Antibody Fv variants against a bacterial type I site-specific deoxyribonuclease

The target is a bacterial type I site-specific deoxyribonuclease: MKIEWERNLVEKPFCEQLKAMGWEWIEGDPDLPESTERASSREVLLKGRLARSLHKINLRDGKPWLDDPRIARAIRDLEQAAGHRLMEINQAATELLLKGTAADGLPDWDQGRPKSVKFVDFENCRNNDFLVINQFKVELTSGRGHVIPDAVLFVNGIPLVVAEFKSPGIESPLQEAINQLLRYSNSWLRTRDKV

The starting Fv, numbered sequentially along each chain, is: VH: EVQLQQSGVELVRAGSSVKMSCKASGYSSTTLDINWVKQRPGQGLEWIGYNNFLSGETTYNEKFKGKTTLTVDKSSNTAYMQLRSLTSEDSAVYFCARSVITEEDPYKTYWGQGTTLTVSS VL: DIQMTQIPSSLSASLGDRVSISCRASQDISSFYNWYQQKPDGTIKLLIYFNFNLSSGVPSRFSGSGSGTDYSLTISNLEQEDIATYFCQQFDETTITFGGGTKLEIK

Predicted complex (target, then binder):
């Protein structure tokens, strides 16, 4: 099997640069979805990684308070809003990333009222987990094919940025993917700025 | 390292009640919940319920609701399970398990050694 | 309640072998499940949580896989210390259930 020219000259150097900036890098294997911390190529959330981050960033008086059922429900809320596709910008998913979801409260905390569960720590970004995966195969719903983005950038196991690299001199389709990436990133940045 | 010490072997008559304890000692960590699990001889694990350690909130397996009462005493770092109206089917080993946060692993479960309950007729 | 069917109920293998233990849920549990090991002396420890996360101190020869309703634990390069009973456990609903267990013996 030949390694593609673009993989060695663009994709891997990009991932190496992110690694040098402090991101974790996992090299994907389209034939082995568990190498990318998920149960199948139909899943786009890295649920184990997301669960670890939810424990770390959701605190009561400085201590983690979410139990497993609350974690599972929070992840399912995000999964329902985003679907099993790579992250799409939509109002429901954006609201969850901005404001969090709701979890059942505790009787001795705020009279048992529901509590917000945040997916991203906007107040201390260093509490978040940053990961890049190249060759991240995603099977489309109903088995109508698949996509293998050149790289996917995850925050807390959530795929927030999809990168498609273009060979020098090739324009239209990859340029559109880059433009979508930039629009997605701008939505993310505007979310942080609203704080 | 966290250690869970459960109360000792219990031999009780049918129709009576028993209260078991589960005390944590050792390295300081954040306890999230405490689960109770039943294992009859030669059989699998059956979940009874849990307490949220911070609030004492309980969630019961419906099969054990009315049969059990789960409580937490935060000052002594001890959880309790009371079983009532005992029958021979309650003869089993009962485990407590604590879910905790540690520095190396944001999620870890520690299990007690088990309390053996024998119910005589 | 979500039922967990665990297969096989017992398993015999040789040192160095690779084995897999199957756990089937009665409905899609979306990887919200764990694996536990119970040693012959009765002690129990967490092996894997949320399908893929190795608990600290657990050797990398243990791995979880699967999706939807079908999940498995794989143990590669079996060692003598792996003699135990293995349980899967789901937590996709507030009611927690365990699989029936798989007793692993080394020939």
């Amino acid at each position: 099997m030949k390694i593609e020219w673009e993989r060695n000259l663009v994709e891997k150097p990009f991932c190496e640069q992110l690694k040098a900036m402090g991101w974790e890098w996992i090299e994907g294997d389209p034939d082995l979805p568990e190498s990318t911390e998920r149960a199948s190529s139909r899943e786009v959330l890295l649920k184990g990684r997301l669960a670890r981050s939810l424990h770390k960033i959701n605190l009561r008086d400085g201590k983690p308070w979410l139990d497993d059922p609350r974690i599972a429900r929070a992840i399912r809320d995000l999964e329902q809003a985003a679907g099993h596709r790579l992250m799409e910008i939509n109002q429901a998913a954006t609201e969850l990333l901005l404001k969090g979801t709701a979890a059942d409260g505790l009787p001795d905390w705020d009279q048992g009222r529901p509590k917000s569960v945040k997916f991203v720590d906007f107040e201390n970004c260093r509490n978040n987990d940053f990961l890049v995966i190249n060759q991240f195969k995603v099977e489309l719903t109903s088995g109508r094919g698949h996509v293998i983005p050149d790289a996917v950038l995850f925050v807390n196991g959530i795929p927030l940025v999809v990168a498609e690299f273009k060979s020098p001199g090739i324009e239209s389709p990859l340029q559109e993917a880059i433009n979508q990436l930039l629009r997605y990133s701008n939505s993310w940045l505007r979310t942080r700025d609203k704080v | 390292e966290v250690q869970l010490q459960q109360s000792g072997v219990e031999l009780v008559r049918a129709g009576s009640s028993v209260k078991m304890s589960c005390k944590a000692s050792g390295y300081s960590s954040t306890t999230l919940d405490i689960n109770w699990v039943k294992q009859r001889p030669g059989q699998g694990l059956e979940w009874i319920g849990y307490n949220n350690f911070l609030s004492g909130e309980t969630t019961y397996n419906e099969k054990f609701k009315g049969k059990t009462t789960l409580t937490v005493d935060k000052s002594s770092n001890t959880a309790y399970m009371q079983l009532r109206s005992l029958t021979s089917e309650d003869s089993a080993v009962y485990f407590c398990a604590r879910s905790v946060i540690t520095e190396e692993d944001p999620y870890k479960t520690y299990w007690g050694q088990g309390t053996t309950l024998t119910v005589s007729s | 309640d979500i039922q967990m069917t665990q297969i096989p109920s017992s398993l015999s293998a040789s040192l160095g072998d690779r084995v897999s233990i199957s756990c089937r849920a009665s409905q899609d549990i979306s990887s919200f499940y764990n694996w536990y090991q119970q040693k012959p002396d009765g002690t129990i420890k967490l092996l894997i949580y949320f399908n893929f996360n190795l608990s600290s101190g657990v050797p990398s020869r243990f791995s979880g896989s699967g999706s939807g309703t079908d999940y498995s634990l794989t143990i590669s390069n079996l060692e003598q210390e792996d003699i135990a009973t293995y349980f899967c456990q789901q937590f996709d609903e507030t009611t927690i259930t365990f699989g029936g267990g798989t007793k692993l013996e080394i020939k």

None of these antibodies has been made or assayed, so all structures and binding effects are predictions.

Trial 1 changes light Ser30 to Gln and light Phe32 to Ala, and predicted affinity is lower. In the starting design, the serine hydrogen-bonds to target Lys47 and Glu79, and the phenylalanine rests on target Ala72 and Ile75. The variant cannot be placed reliably, and either CDR-L1 substitution could be responsible. The starting design remains the current lead.

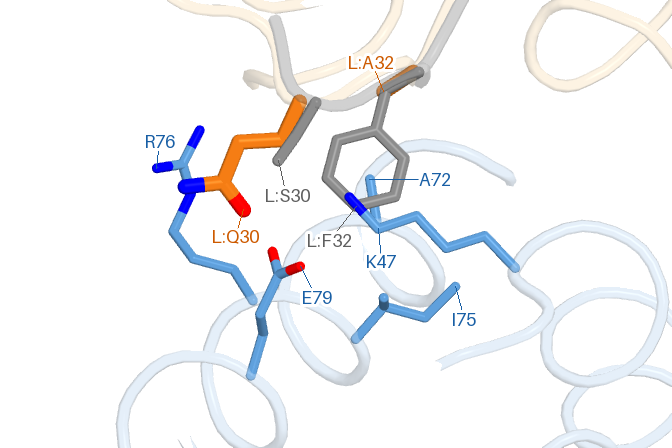
Light Ser30 to Gln and Phe32 to Ala, with old side chains gray, new ones orange, and target Lys47, Ala72, Ile75, Arg76 and Glu79 blue. Here and below, any dashes link polar atoms that lie close in one sampled model; a bond that most other predictions lack is treated as absent in the text.

Trial 2 pairs heavy Asp33 to Gly with light Asn51 to Ala, for a predicted gain. The aspartate in CDR-H1 sits near target Asp67, while glycine makes no lasting contact. Light position 51 only grazes target Ala39 either way. Relief of repulsion between two acids is the likely explanation, though the substitutions are not tested separately. Both enter the current lead.

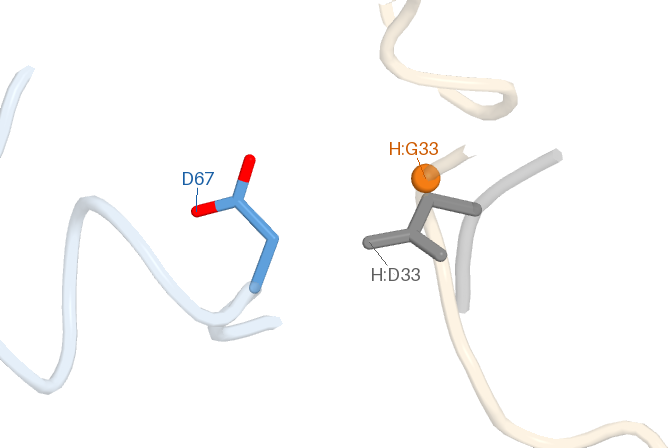
Heavy Asp33 to Gly, with target Asp67.

In trial 3, heavy Leu32 to Arg brings a large predicted loss and is dropped. The leucine lies against target Asp67, and with arginine the binding mode becomes uncertain. A positive charge might seem suited to that acid, but the longer side chain may not fit.

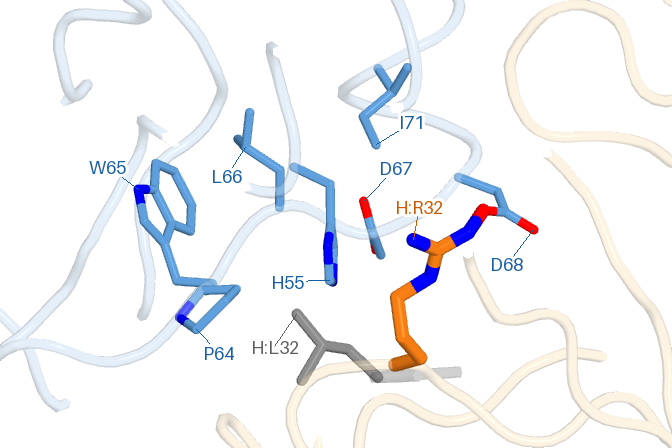
Heavy Leu32 to Arg, among target residues including Trp65, Asp67 and Asp68.

Trial 4, heavy Thr31 to Ile, scores above the current lead and replaces it. Neither residue at this CDR-H1 position holds a contact with the target. Elsewhere, light Phe52 gains contact with target Glu34, but the contacts do not clearly explain the result.

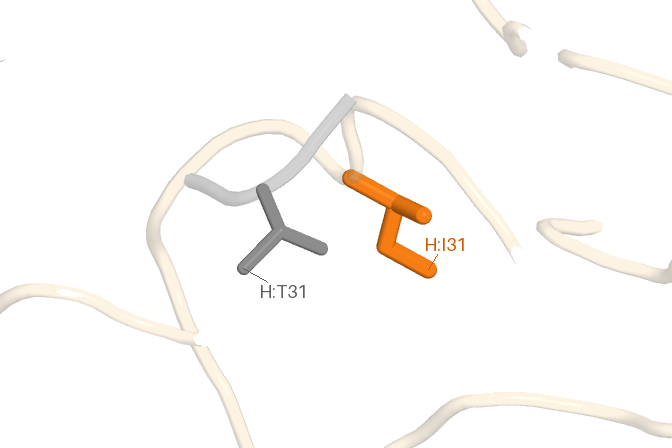
Heavy Thr31 to Ile, with the old binder laid onto the new pose and no target residue near enough to draw.

Trial 5 changes heavy Leu54 to Ile, and the modelled interface deteriorates sharply. This CDR-H2 leucine nestles against target Trp65 and Leu106, and isoleucine holds neither contact. Heavy Leu32 also loses touch with target Trp65. The isomers are similarly hydrophobic, so branching closer to the backbone probably suits this patch less well. Leucine stays.

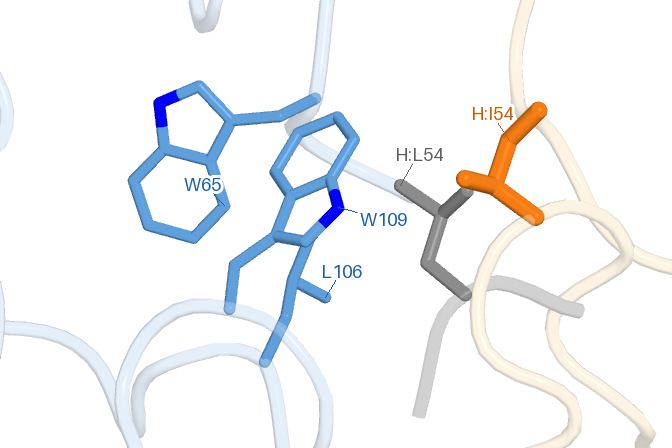
Heavy Leu54 to Ile, with target Trp65, Leu106 and Trp109.

Trial 6 combines light Phe50 to Asn with light Phe52 to Val, and predicted affinity is much lower. In CDR-L2, the ring at 50 covers target Lys47, Gly48 and Ala51, whereas asparagine only skims the first two. Valine at 52 keeps the contacts with target Glu34, Glu37, Arg38 and Ala39. That points to position 50 without isolating it. Neither substitution is kept.

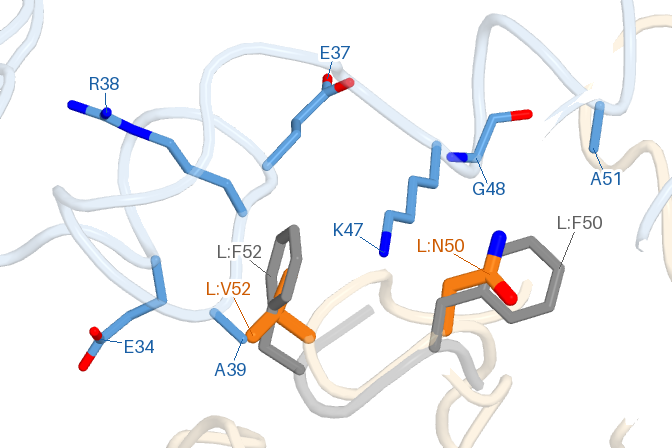
Light Phe50 to Asn and Phe52 to Val, with target Glu34, Glu37, Arg38, Ala39, Lys47, Gly48 and Ala51.

Heavy Tyr50 to Leu, in trial 7, is expected to hurt badly. The CDR-H2 tyrosine hydrogen-bonds to target Asp67 and lies against both it and Pro69. Leucine has neither the hydroxyl nor the flat ring, which may be why the variant finds no dependable placement. Tyrosine is retained.

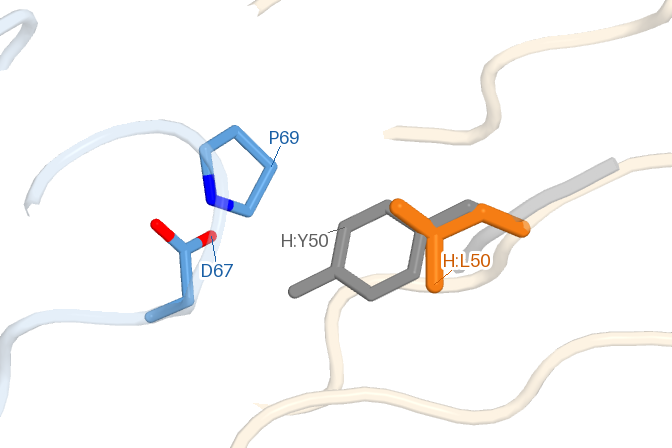
Heavy Tyr50 to Leu, with target Asp67 and Pro69.

Trial 8 changes heavy Glu104 to Gln and light Phe50 to Glu, and scores far below the current lead. Heavy Glu104 has no stable contact to lose, while light Phe50 covers target Lys47, Gly48 and Ala51. Putting a charge against that helix face is plausibly costly, even near a lysine. With two substitutions and an uncertain binding mode, the cause stays open. Both are discarded.

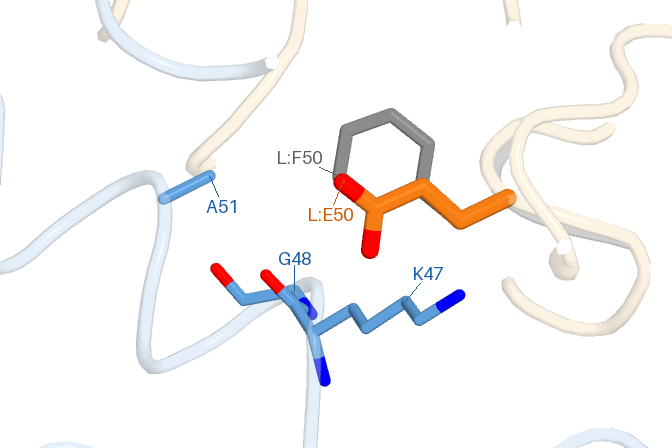
Light Phe50 to Glu, with the variant laid onto the earlier design's pose beside target Lys47, Gly48 and Ala51.

In trial 9, heavy Tyr107 to Asn gives higher predicted affinity and joins the current lead. The CDR-H3 tyrosine only brushes target Asp68, and asparagine has no persistent contact. However, heavy Val100 and Ile101 now form backbone hydrogen bonds to target Asp68, while Ile101 leaves target Arg52 and His55. Removing the ring seems to let the loop settle around the aspartate.

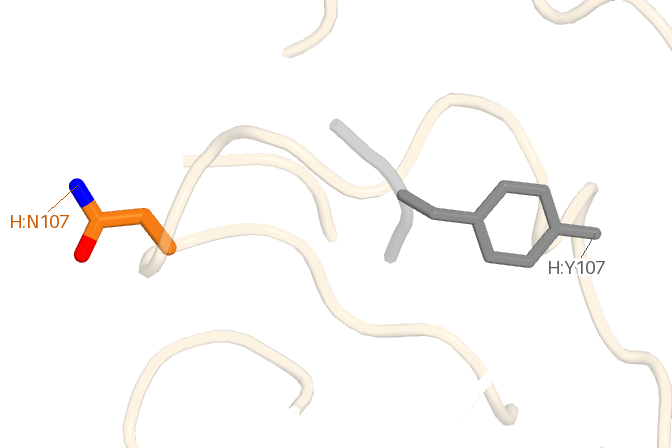
Heavy Tyr107 to Asn, with the old binder laid onto the new pose and no target residue within drawing range.

Trial 10, heavy Glu103 to Asp, leaves predicted affinity about the same. The shorter acid trades a glancing contact with target Arg52 for one with His55. Keeping the charge at a marginal CDR-H3 position apparently changes little, and glutamate stays.

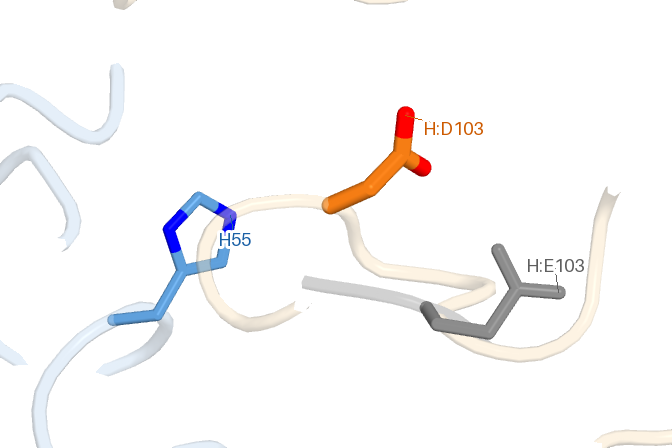
Heavy Glu103 to Asp near target His55, with the old binder laid onto the new pose.

Trial 11 changes heavy Thr102 to Ile and light Phe52 to Lys, and scores about level with the current lead. Isoleucine keeps the threonine's contact with target His55 and adds Ile71. Lysine preserves the ring's contacts and adds a hydrogen bond to the backbone of target Glu34. These extra contacts bring no net predicted benefit, and the pair is not adopted.

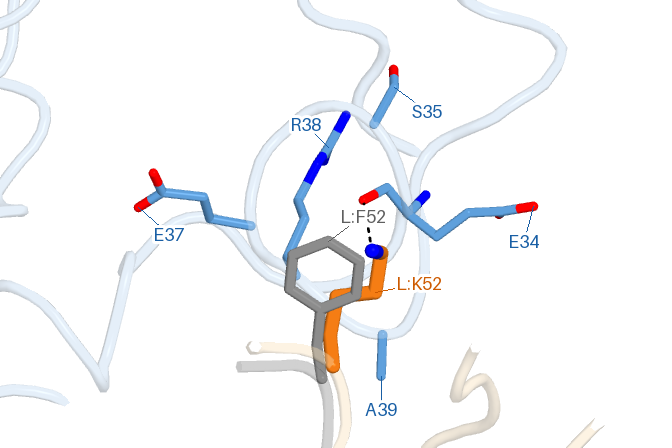
Light Phe52 to Lys, with target Glu34, Glu37, Arg38 and Ala39.

Trial 12 couples heavy Leu54 to Ile with light Phe50 to Gly, for a large predicted loss. This time isoleucine still reaches target Trp65 and Leu106. Glycine gives up the ring's contacts with target Lys47 and Ala51, and light Ser30 and Ser31 lose hydrogen bonds to the target. The ring may support CDR-L1, but the isoleucine alone is already expected to hurt badly, so glycine cannot take all the blame. Neither is carried forward.

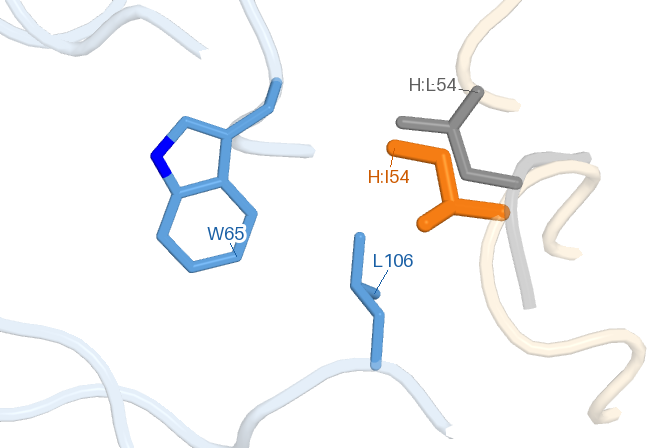
Heavy Leu54 to Ile, with target Trp65 and Leu106.

With light Phe32 to Ala alone, in trial 13, the modelled interface deteriorates severely. The ring spans target Ala72, Ile75 and Arg76, while alanine scarcely reaches Ala72. The antibody shifts, losing hydrogen bonds from heavy Asn52 to target Asp67 and from heavy Val100 to target Asp68. The phenylalanine appears to position the whole Fv, and it stays.

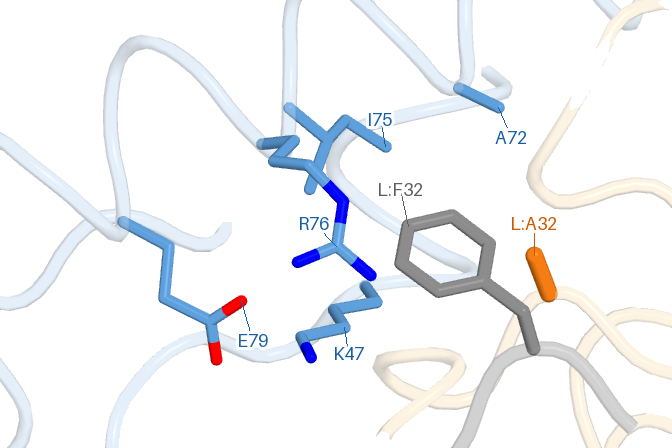
Light Phe32 to Ala, with target Lys47, Ala72, Ile75, Arg76 and Glu79.

Trial 14, heavy Glu104 to Trp, is expected to make little difference. Tryptophan leans on target Arg52, which glutamate only grazes. The added surface may simply offset a lost charge attraction. The current lead is unchanged.

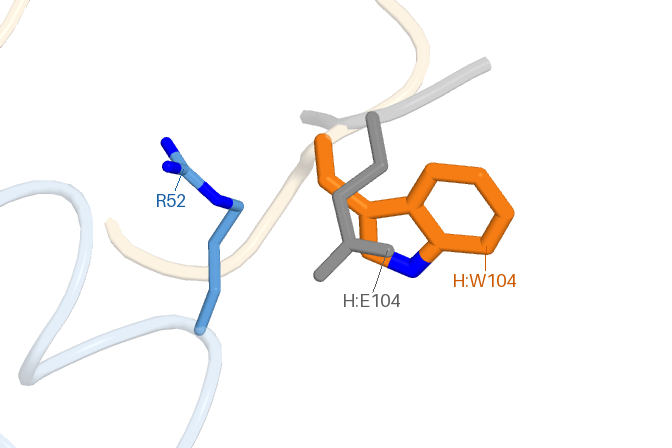
Heavy Glu104 to Trp, with target Arg52.

Trial 15 changes heavy Glu103 to Lys, a predicted loss that is set aside. A faint contact with target Arg52 gives way to one with Lys56, and heavy Ile101 loses its backbone hydrogen bond to target Asp68. Since aspartate is tolerated here, a positive charge near these basic residues may be what unsettles the loop.

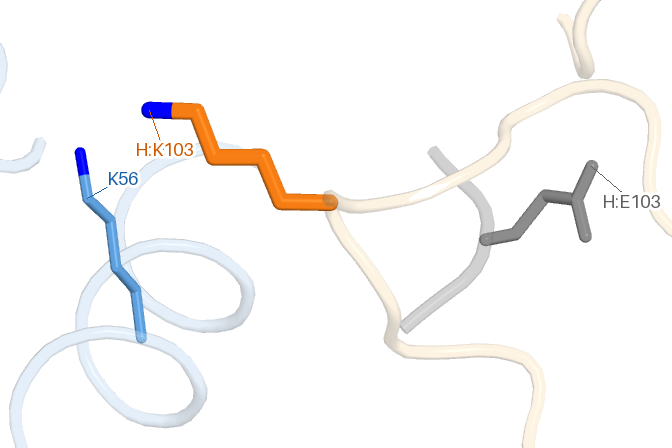
Heavy Glu103 to Lys near target Lys56, with the old binder laid onto the new pose.

In trial 16, light Phe52 to Ala improves the modelled interface and is taken into the current lead. Alanine keeps contact with target Arg38 and Ala39 but no longer reaches Glu34 or Glu37. Lysine reaches both in trial 11 with no net predicted gain for that pair, so a small residue may sit more easily against this polar stretch. The contacts alone do not settle it.

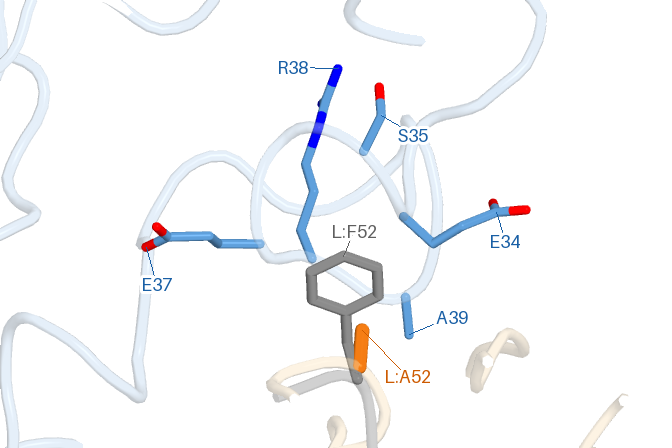
Light Phe52 to Ala, with target Glu34, Glu37, Arg38 and Ala39.

Trial 17 changes light Glu93 to Trp, with predicted affinity essentially unchanged. The CDR-L3 glutamate touches target Arg73, and tryptophan extends to Pro69 and Arg76 as well. Broader contact perhaps balances the removal of an acid near the arginines. The substitution is not kept.

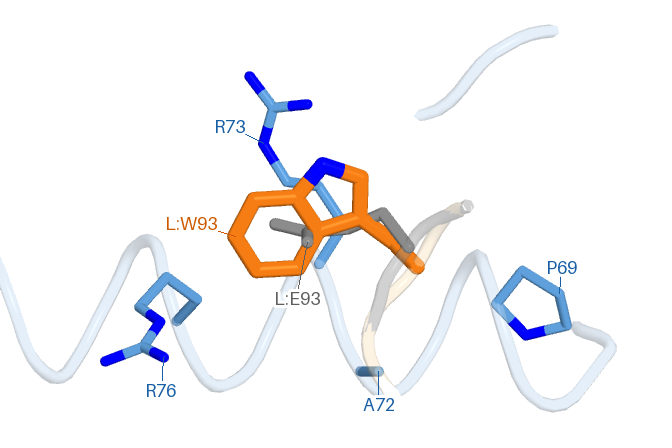
Light Glu93 to Trp, with target Pro69, Ala72, Arg73 and Arg76.

The best design overall comes from trial 16 and scores far above the start, with a confidently predicted interface. It carries heavy Thr31 to Ile, Asp33 to Gly and Tyr107 to Asn, plus light Asn51 to Ala and Phe52 to Ala.

Its sequence is: VH: EVQLQQSGVELVRAGSSVKMSCKASGYSSTILGINWVKQRPGQGLEWIGYNNFLSGETTYNEKFKGKTTLTVDKSSNTAYMQLRSLTSEDSAVYFCARSVITEEDPNKTYWGQGTTLTVSS VL: DIQMTQIPSSLSASLGDRVSISCRASQDISSFYNWYQQKPDGTIKLLIYFAANLSSGVPSRFSGSGSGTDYSLTISNLEQEDIATYFCQQFDETTITFGGGTKLEIK

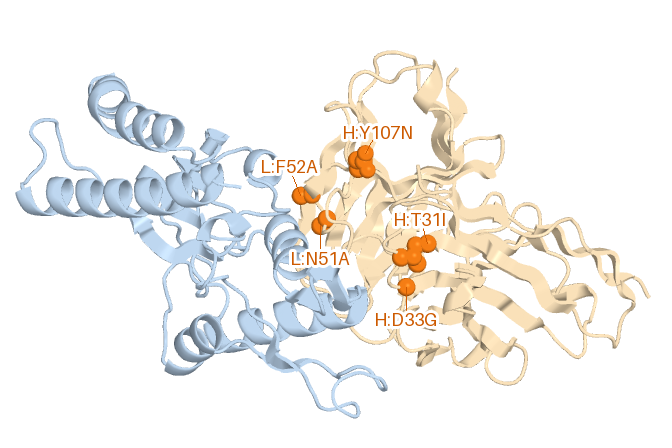
The final complex, with the target pale blue, the binder pale orange and side chains that differ from the start as orange spheres.

On the light chain, the predictions favor aromatic rings at 32 and 50, covering the target helices around Ala72 and Ile75 and around Lys47 and Ala51. The evidence is direct for 32, while for 50 it comes only from paired substitutions. Light Ser30 and Ser31 supply neighboring hydrogen bonds, and a small alanine is preferred to phenylalanine at light 52.

On the heavy chain, they favor leucine at 32 and 54 beside target Trp65, and hydrogen-bond donors for the target's acids: Tyr50 and Asn52 for Asp67, and the backbone of Val100 and Ile101 for Asp68. The latter bonds appear with asparagine in place of tyrosine at heavy 107. Heavy Glu57 adds a salt bridge to target Arg70, and isoleucine is favored at heavy 31 for no evident reason.

The predictions argue against arginine at heavy 32, leucine at heavy 50, isoleucine at heavy 54, lysine at heavy 103 and probably an acid at heavy 33. Extra contact from tryptophan at heavy 104 or light 93 brings no predicted gain.